# Designing an antibody Fv against a glutaredoxin-like protein

Our target was a glutaredoxin-like protein: MSNHVTLYTTTWCPFCQRLTKALDRTNTPYTNIDVEQDLDAAAWVESVNDGNRVVPTVKYSDGTHATNPPASEVRRKLEELSS

The starting Fv, with heavy (HC) and light (LC) chains each numbered sequentially: VH: QVQLQQSGAELVKPGASVKLSCKASGYTFTNLVMYWVKQRPGQGLEWIGEIFPGNDETNFNEKFKSKATLTVDKSSSTAYMQLSSLTSEDSAVYYCTRFAYLWYWGQGTLVTVSA VL: DIQMTQSPASLSVSVGETVTITCRASENVGAYFAWYQQKQGKSPQLLVYAASRLLDGVPSRFSGSGSGTQYSLKINSLQSEDFGSYYCQHNYGYQMTFGGGTKLEIK

Predicted complex (target, then binder):
């Protein structure tokens, strides 16, 4: 199955850790991009957060995004996109 | 610009309660966890707890669970910490701080508990 | 809970000397680790994030190193403005813990 969920993260962000652990616990599929290793990803994150690099930021396959969403919101959105 | 503006110094009596505020600007308040930290005069920093304004979820240092209550007002982008049953041990500077990519700190609020 | 043991608690040194401050975490905190400087009467100021990354504007004489459970802050060729207190901090998981602090004083 293709991933509908892309997480933009860093390796030192506790909220990134909390989100990925919660999604892993429920076997929720996602792609992870480390914004420190991908300048285009970092620029996109800033563009959707008023110029601020805020992580985690989530991009969905329908082109929408969410900033620091709870895992339950990510799961609900994935369910919508998979139907 | 990110700013965390904390309320002014408090002089309070033992046994009373006090409510401290931290007004956030320069970012979307509901997107980021707000942390509270205590520093007694001449001493180190102690984490009190945290609150996520997006859903009001809190996590506490066990030492402070019965001492501190954390709340937010989303409409004013303000976080609050209420300290109850004050003693001289609660005399300290209290900071709010938040993390997004980097840590940013408020200027601190001095609380003095004196009979 | 993850404990943070910072040493030394205080250090009396001269300008131009090299200083190393250490922190031990009781569990692996990875890169969820930072160093702060606090000058008297001021809020803590971030120096190092992600264990080893220097915040823009912090002088290159500061460096952070370590991973897992052992972390160090090194100050080469100490300057008069470097005196003050230093704290390590982790924010692994749902906790935030500071080391006990290191007071750096002029000899």
């Amino acid at each position: 199955m293709s991933n509908h969920v892309t997480l933009y993260t860093t390796t030192w962000c506790p909220f990134c850790q909390r989100l990925t652990k919660a999604l892993d616990r429920t076997n929720t599929p996602y792609t992870n991009i480390d914004v420190e290793q991908d300048l285009d990803a970092a620029a996109w994150v800033e563009s959707v957060n008023d110029g601020n690099r805020v992580v985690p930021t989530v991009k969905y396959s329908d082109g929408t995004h969410a900033t620091n969403p709870p895992a339950s919101e990510v799961r609900r959105k994935l369910e919508e996109l998979s139907s | 610009q990110v700013q965390l503006q904390q309320s002014g110094a408090e002089l309070v009596k033992p046994g009373a309660s006090v409510k401290l505020s931290c007004k956030a600007s320069g970012y979307t308040f509901t997107n980021l966890v707000m942390y509270w930290v205590k520093q007694r005069p001449g001493q180190g920093l102690e984490w009190i707890g945290e609150i996520f304004p997006g859903n009001d979820e809190t996590n506490f240092n066990e030492k402070f669970k019965s001492k501190a209550t954390l709340t937010v007002d989303k409409s004013s982008s303000t976080a609050y910490m209420q300290l109850s049953s004050l003693t001289s041990e609660d005399s300290a500077v209290y900071y709010c701080t938040r993390f997004a990519y980097l840590w940013y700190w408020g200027q601190g609020t001095l609380v003095t508990v004196s009979a | 809970d993850i404990q943070m043991t910072q040493s030394p608690a205080s250090l009396s040194v001269s300008v131009g000397e090299t200083v190393t401050i250490t922190c031990r975490a009781s569990e692996n905190v990875g890169a969820y680790f930072a160093w702060y400087q606090q000058k008297q009467g001021k809020s803590p100021q971030l120096l190092v994030y992600a264990a080893s990354r220097l915040l823009d504007g912090v002088p290159s004489r500061f460096s952070g190193s370590g991973s897992g459970t052992q972390y160090s802050l090194k100050i080469n060729s100490l300057q008069s403005e470097d005196f003050g207190s230093y704290y390590c901090q982790h924010n692994y998981g749902y906790q935030m813990t500071f080391g006990g602090g290191t007071k750096l004083e002029i000899k």

Every structure, and every verdict on whether binding rose, fell or held, was computed rather than measured.

## 1. LC Y32F/N91H

Once LC Y32F/N91H was introduced, the Fv became a weaker binder in the prediction. LC Y32 in CDR-L1 had covered target T11, W12, C13, P14 and Q17; without the hydroxyl, phenylalanine no longer reached T11. Histidine in CDR-L3 still met target P14. Elsewhere, hydrogen bonds from HC Y35 to target R18 and from the HC Y101 backbone to target W12 disappeared. We kept the start as our working design.

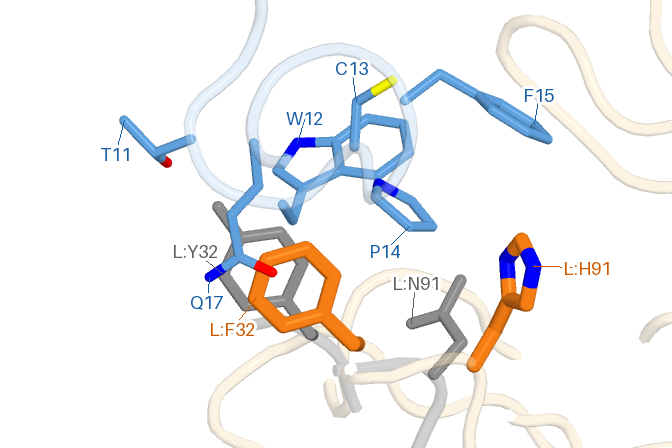
LC Y32F/N91H beside target T11 to F15 and Q17, with old side chains gray, new ones orange and target residues blue. In every panel, a dashed line is a polar contact in that particular model; the text goes by what most predictions agree on, which may be fewer bonds.

## 2. HC V33I/LC Y92W

When we introduced HC V33I/LC Y92W, what we saw was looser predicted binding. Both larger side chains kept their partners, target F15 for HC 33 and target Q17 for LC 92. The extra bulk found nothing new, and HC Y35 lost its hydrogen bond to target R18.

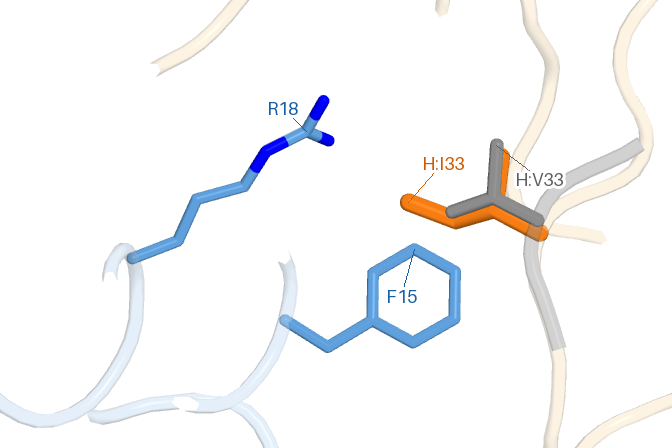
HC V33I near target F15 and R18.

## 3. HC L32F/LC Y32F

The HC L32F/LC Y32F substitutions reduced predicted affinity. HC L32 in CDR-H1 had only grazed the target, whereas phenylalanine rested against its V54 and T67. But LC F32 again let go of target T11, and the same hydrogen bonds vanished as in variant 1, hinting that the shared LC mutation disturbed them.

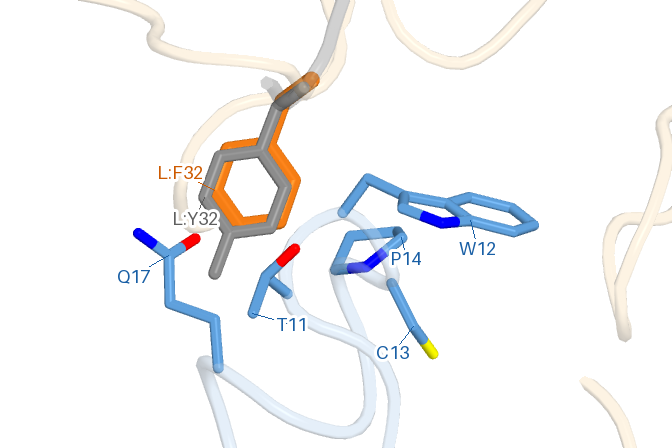
LC Y32F with target T11, W12, C13, P14 and Q17.

## 4. LC A50E

Once LC A50E was made, the modelled interaction was severely undermined. This CDR-L2 alanine had sat against target W12, and with glutamate there was no reliable bound arrangement to inspect. A longer, charged side chain probably fitted poorly beside the indole ring.

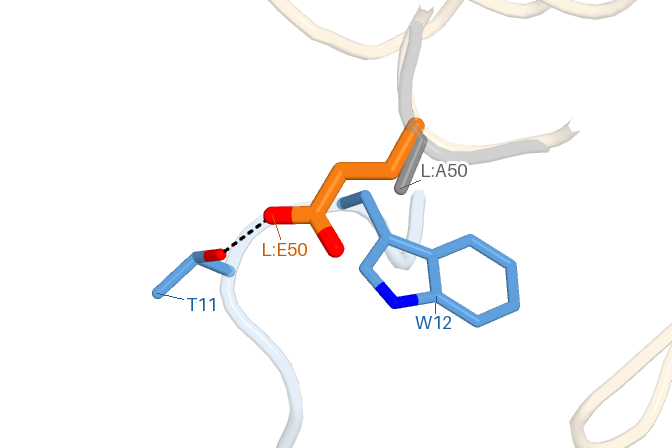
LC A50E next to target T11 and W12.

## 5. HC N31Y/LC Y32L

With the working design as the baseline, HC N31Y/LC Y32L raised predicted affinity. Tyrosine in CDR-H1 preserved asparagine's contact with target T67 and its backbone hydrogen bond to target N68. LC L32 kept target W12, C13, P14 and Q17, while neighboring LC A31 took over T11. HC Y101 did lose its hydrogen bond to target E36.

Leucine may have fitted this largely nonpolar patch better than a flat ring, though we could not divide the credit. We carried both mutations forward.

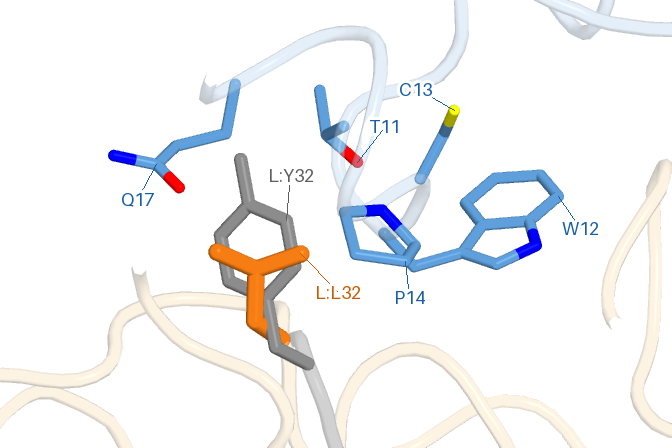
LC Y32L against target T11, W12, C13, P14 and Q17.

## 6. LC L32F/N91H

Once LC L32F/N91H was introduced, the Fv was predicted to be a much weaker binder. Phenylalanine touched the same target residues as leucine, and histidine stayed on target P14, but LC A31 lost target T11. Two rings may have crowded the area around P14.

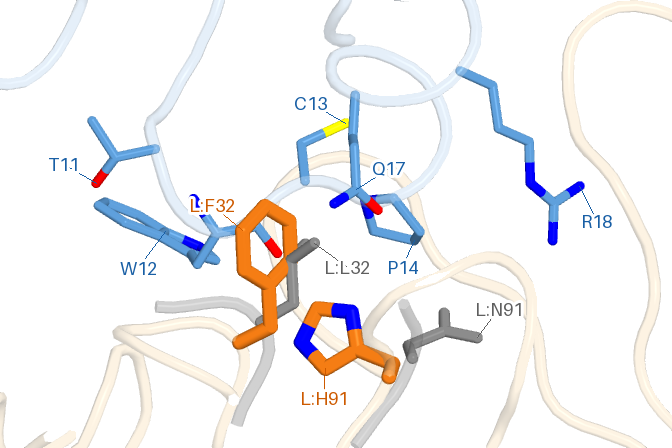
LC L32F/N91H with target T11 to P14, Q17 and R18.

## 7. LC Y49S/Y92P

When we introduced LC Y49S/Y92P, we saw far looser binding in the model. Serine at framework position 49 still touched target W12, but had much less surface to offer. Proline gave up tyrosine's contact with target Q17 and may have reshaped CDR-L3. Although HC Y101 gained hydrogen bonds to target E36 and R53, its backbone bond to W12 broke, as did the salt bridge between HC E50 and target R18.

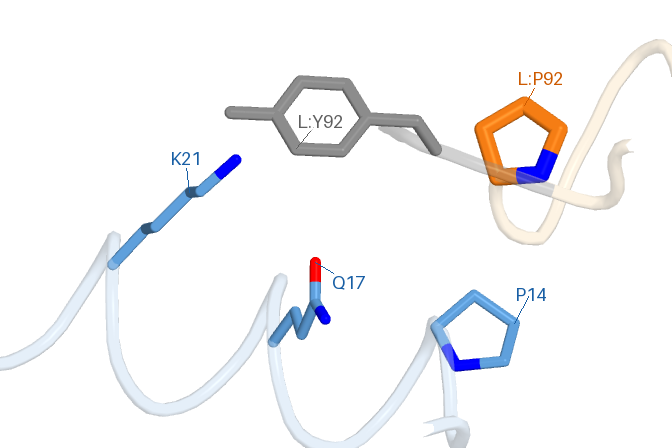
LC Y92P near target P14, Q17 and K21.

## 8. HC G26S

The HC G26S substitution enhanced predicted affinity. Glycine and serine made the same backbone hydrogen bond to target N52, so the contacts did not explain the gain. Perhaps serine made CDR-H1 less flexible. It joined the working design.

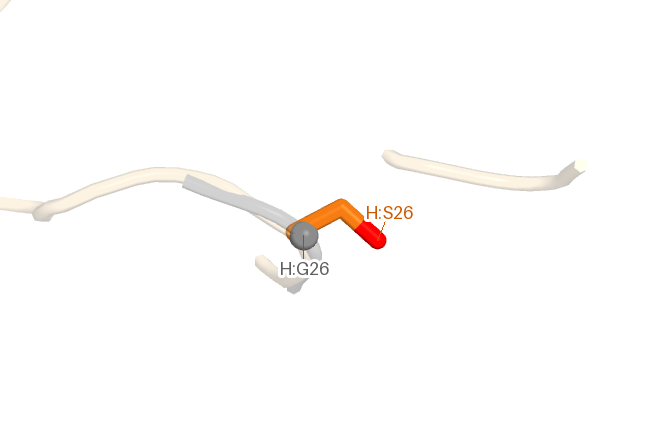
HC G26S, with no target residue near enough to be drawn.

## 9. HC A100S/LC L32F

Once HC A100S/LC L32F was made, the predicted interaction was badly undermined. In CDR-H3, serine settled against target V54, which alanine had only brushed. LC F32 kept leucine's partners, yet LC A31 again lost target T11, and HC Y35 lost its hydrogen bond to target R18. Suspicion fell on phenylalanine, the mutation shared with variant 6, although it was never tested alone.

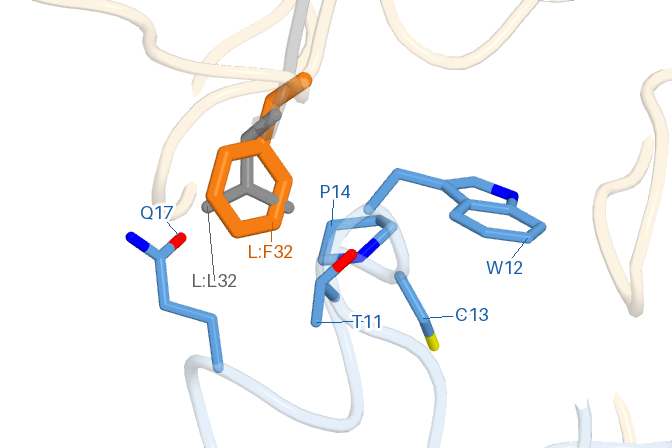
LC L32F beside target T11, W12, C13, P14 and Q17.

## 10. LC L32F/N91H

Against the working design, now carrying HC S26, LC L32F/N91H sharply lowered predicted affinity. As in variant 6, both positions kept their partners while LC A31 lost target T11. This time the hydrogen bond from HC Y35 to target R18 went too.

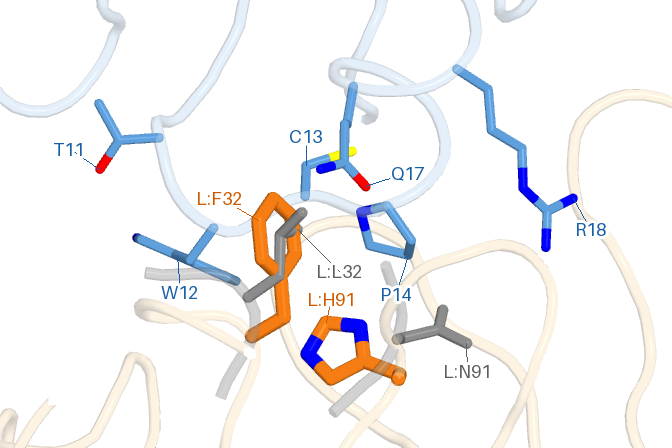
LC L32F/N91H alongside target T11 to P14, Q17 and R18.

## 11. HC S26P/A100L

Once HC S26P/A100L was introduced, the Fv became a tighter binder in the model. Leucine turned alanine's glancing approach into steady contact with target V54, a natural hydrophobic pairing, and HC Y101 hydrogen-bonded to target R53. Proline gave up serine's backbone bond to target N52, and HC T28 lost one to target D50.

Better packing or a stiffer CDR-H1 may have outweighed those losses; the pair could not tell us which. Both mutations entered the working design.

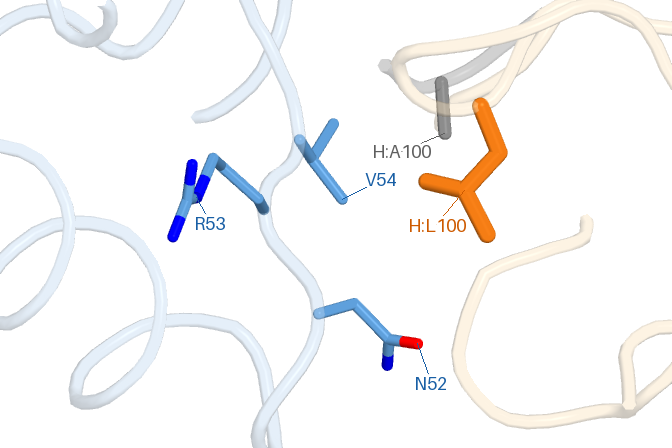
HC A100L near target N52, R53 and V54.

## 12. HC F99Y

When we introduced HC F99Y, what we saw was far looser predicted binding. This CDR-H3 ring lay against target W12, C13, P14 and F15. Tyrosine kept them all and even added a hydrogen bond to W12. Burying a hydroxyl in that nonpolar site may have cost more than the bond repaid.

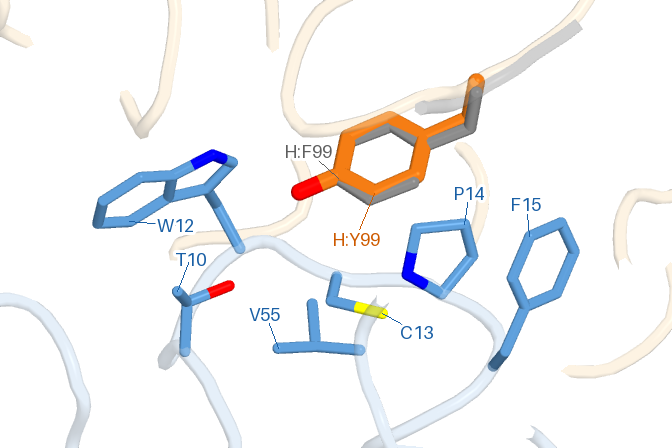
HC F99Y among target T10, W12, C13, P14, F15 and V55.

## 13. HC Y27F/Y35L

The HC Y27F/Y35L substitutions reduced modelled affinity. Position 27 shifted from target D50 to N52 and V54. Leucine at 35 scarcely reached target F15 and could not replace tyrosine's hydrogen bond to target R18. New contacts, including a backbone pairing of HC L100 with target V55, evidently did not compensate.

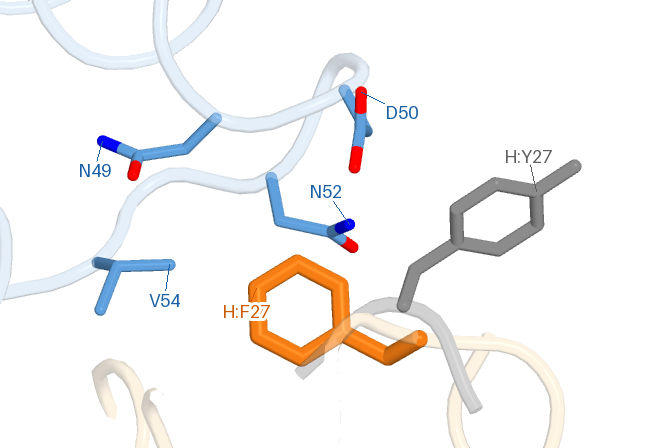
HC Y27F with target N49, D50, N52 and V54.

## 14. LC G93H/Y94W

Once LC G93H/Y94W was made, the computed interaction was greatly undermined. The glycine backbone in CDR-L3 had hydrogen-bonded to target Q17 and R18; histidine lost those bonds and only skimmed Q17 and K21. Tryptophan still lay against R18. The close backbone approach probably depended on glycine's small size or flexibility.

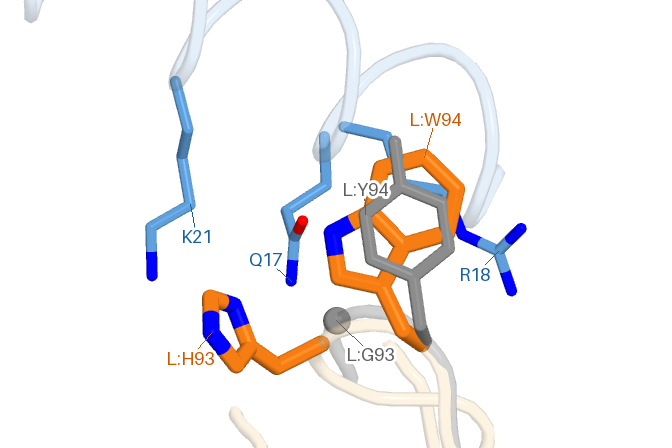
LC G93H/Y94W near target Q17, R18 and K21.

## 15. HC T28R/Y31S

With the working design as the baseline, HC T28R/Y31S lowered predicted affinity steeply. Arginine left threonine's partner, target N52, and hydrogen-bonded to target N49, T67 and the V48 backbone. Serine kept the backbone bond to target N68 but lost T67, and HC Y101 lost its bond to target R53. Bonds from a flexible arginine may have been a poor exchange for tyrosine's packing.

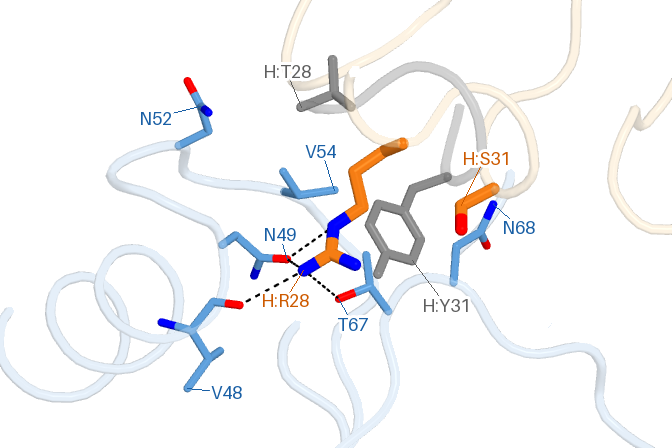
HC T28R/Y31S with target V48, N49, N52, V54, T67 and N68.

## 16. LC N91Y/Y94R

Once LC N91Y/Y94R was introduced, the Fv was expected to be a far weaker binder. Tyrosine at 91 stayed on target P14 and added a hydrogen bond to the target W12 backbone, but HC W103 lost P14. Arginine at 94 put a positive charge beside target R18, probably repelling it, and R18 lost its bond to HC Y35.

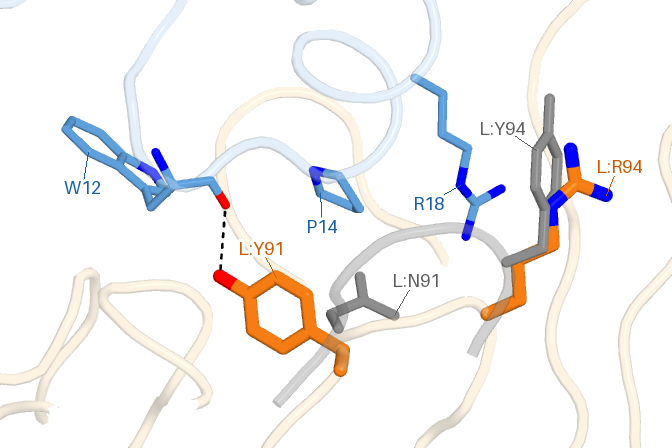
LC N91Y/Y94R near target W12, P14 and R18.

## What this target wants

The best design was variant 11, predicted to bind far better than the start. It carried HC G26P/N31Y/A100L and LC Y32L: VH: QVQLQQSGAELVKPGASVKLSCKASPYTFTYLVMYWVKQRPGQGLEWIGEIFPGNDETNFNEKFKSKATLTVDKSSSTAYMQLSSLTSEDSAVYYCTRFLYLWYWGQGTLVTVSA VL: DIQMTQSPASLSVSVGETVTITCRASENVGALFAWYQQKQGKSPQLLVYAASRLLDGVPSRFSGSGSGTQYSLKINSLQSEDFGSYYCQHNYGYQMTFGGGTKLEIK

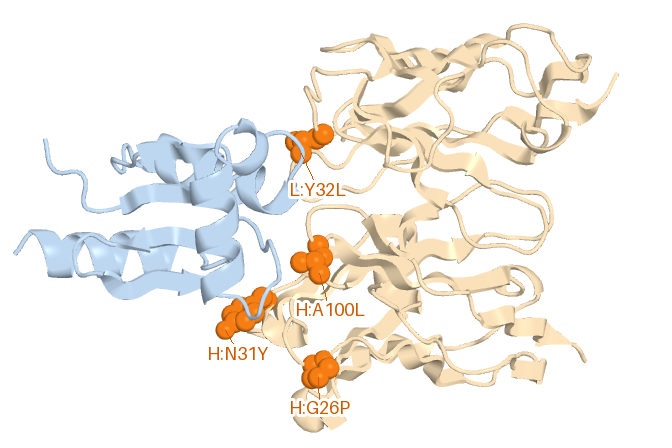
The whole final complex, with the target pale blue, the binder pale orange and side chains differing from the start as orange spheres.

The predictions favored a close, largely nonpolar fit around target W12 to F15: phenylalanine at HC 99, valine at HC 33, leucine at LC 32, and tyrosine and alanine at LC 49 and 50. HC Y101 added packing and hydrogen bonds at target W12 and R53.

Around target Q17 and R18, they favored keeping the HC E50 salt bridge, the HC Y35 hydroxyl, the LC G93 backbone and the tyrosines at LC 92 and 94. Toward the edge, the favored design placed HC L100 on target V54, HC Y31 on target T67 and proline at HC 26, though each arrived as half of a pair.

The clearest things to avoid, by prediction, were a hydroxyl on the HC 99 ring and glutamate at LC 50. Evidence from paired mutations also argued against phenylalanine at LC 32, rings at LC 91 or 93, and positive charge beside target R18. An added hydrogen bond alone was no guarantee of better predicted binding.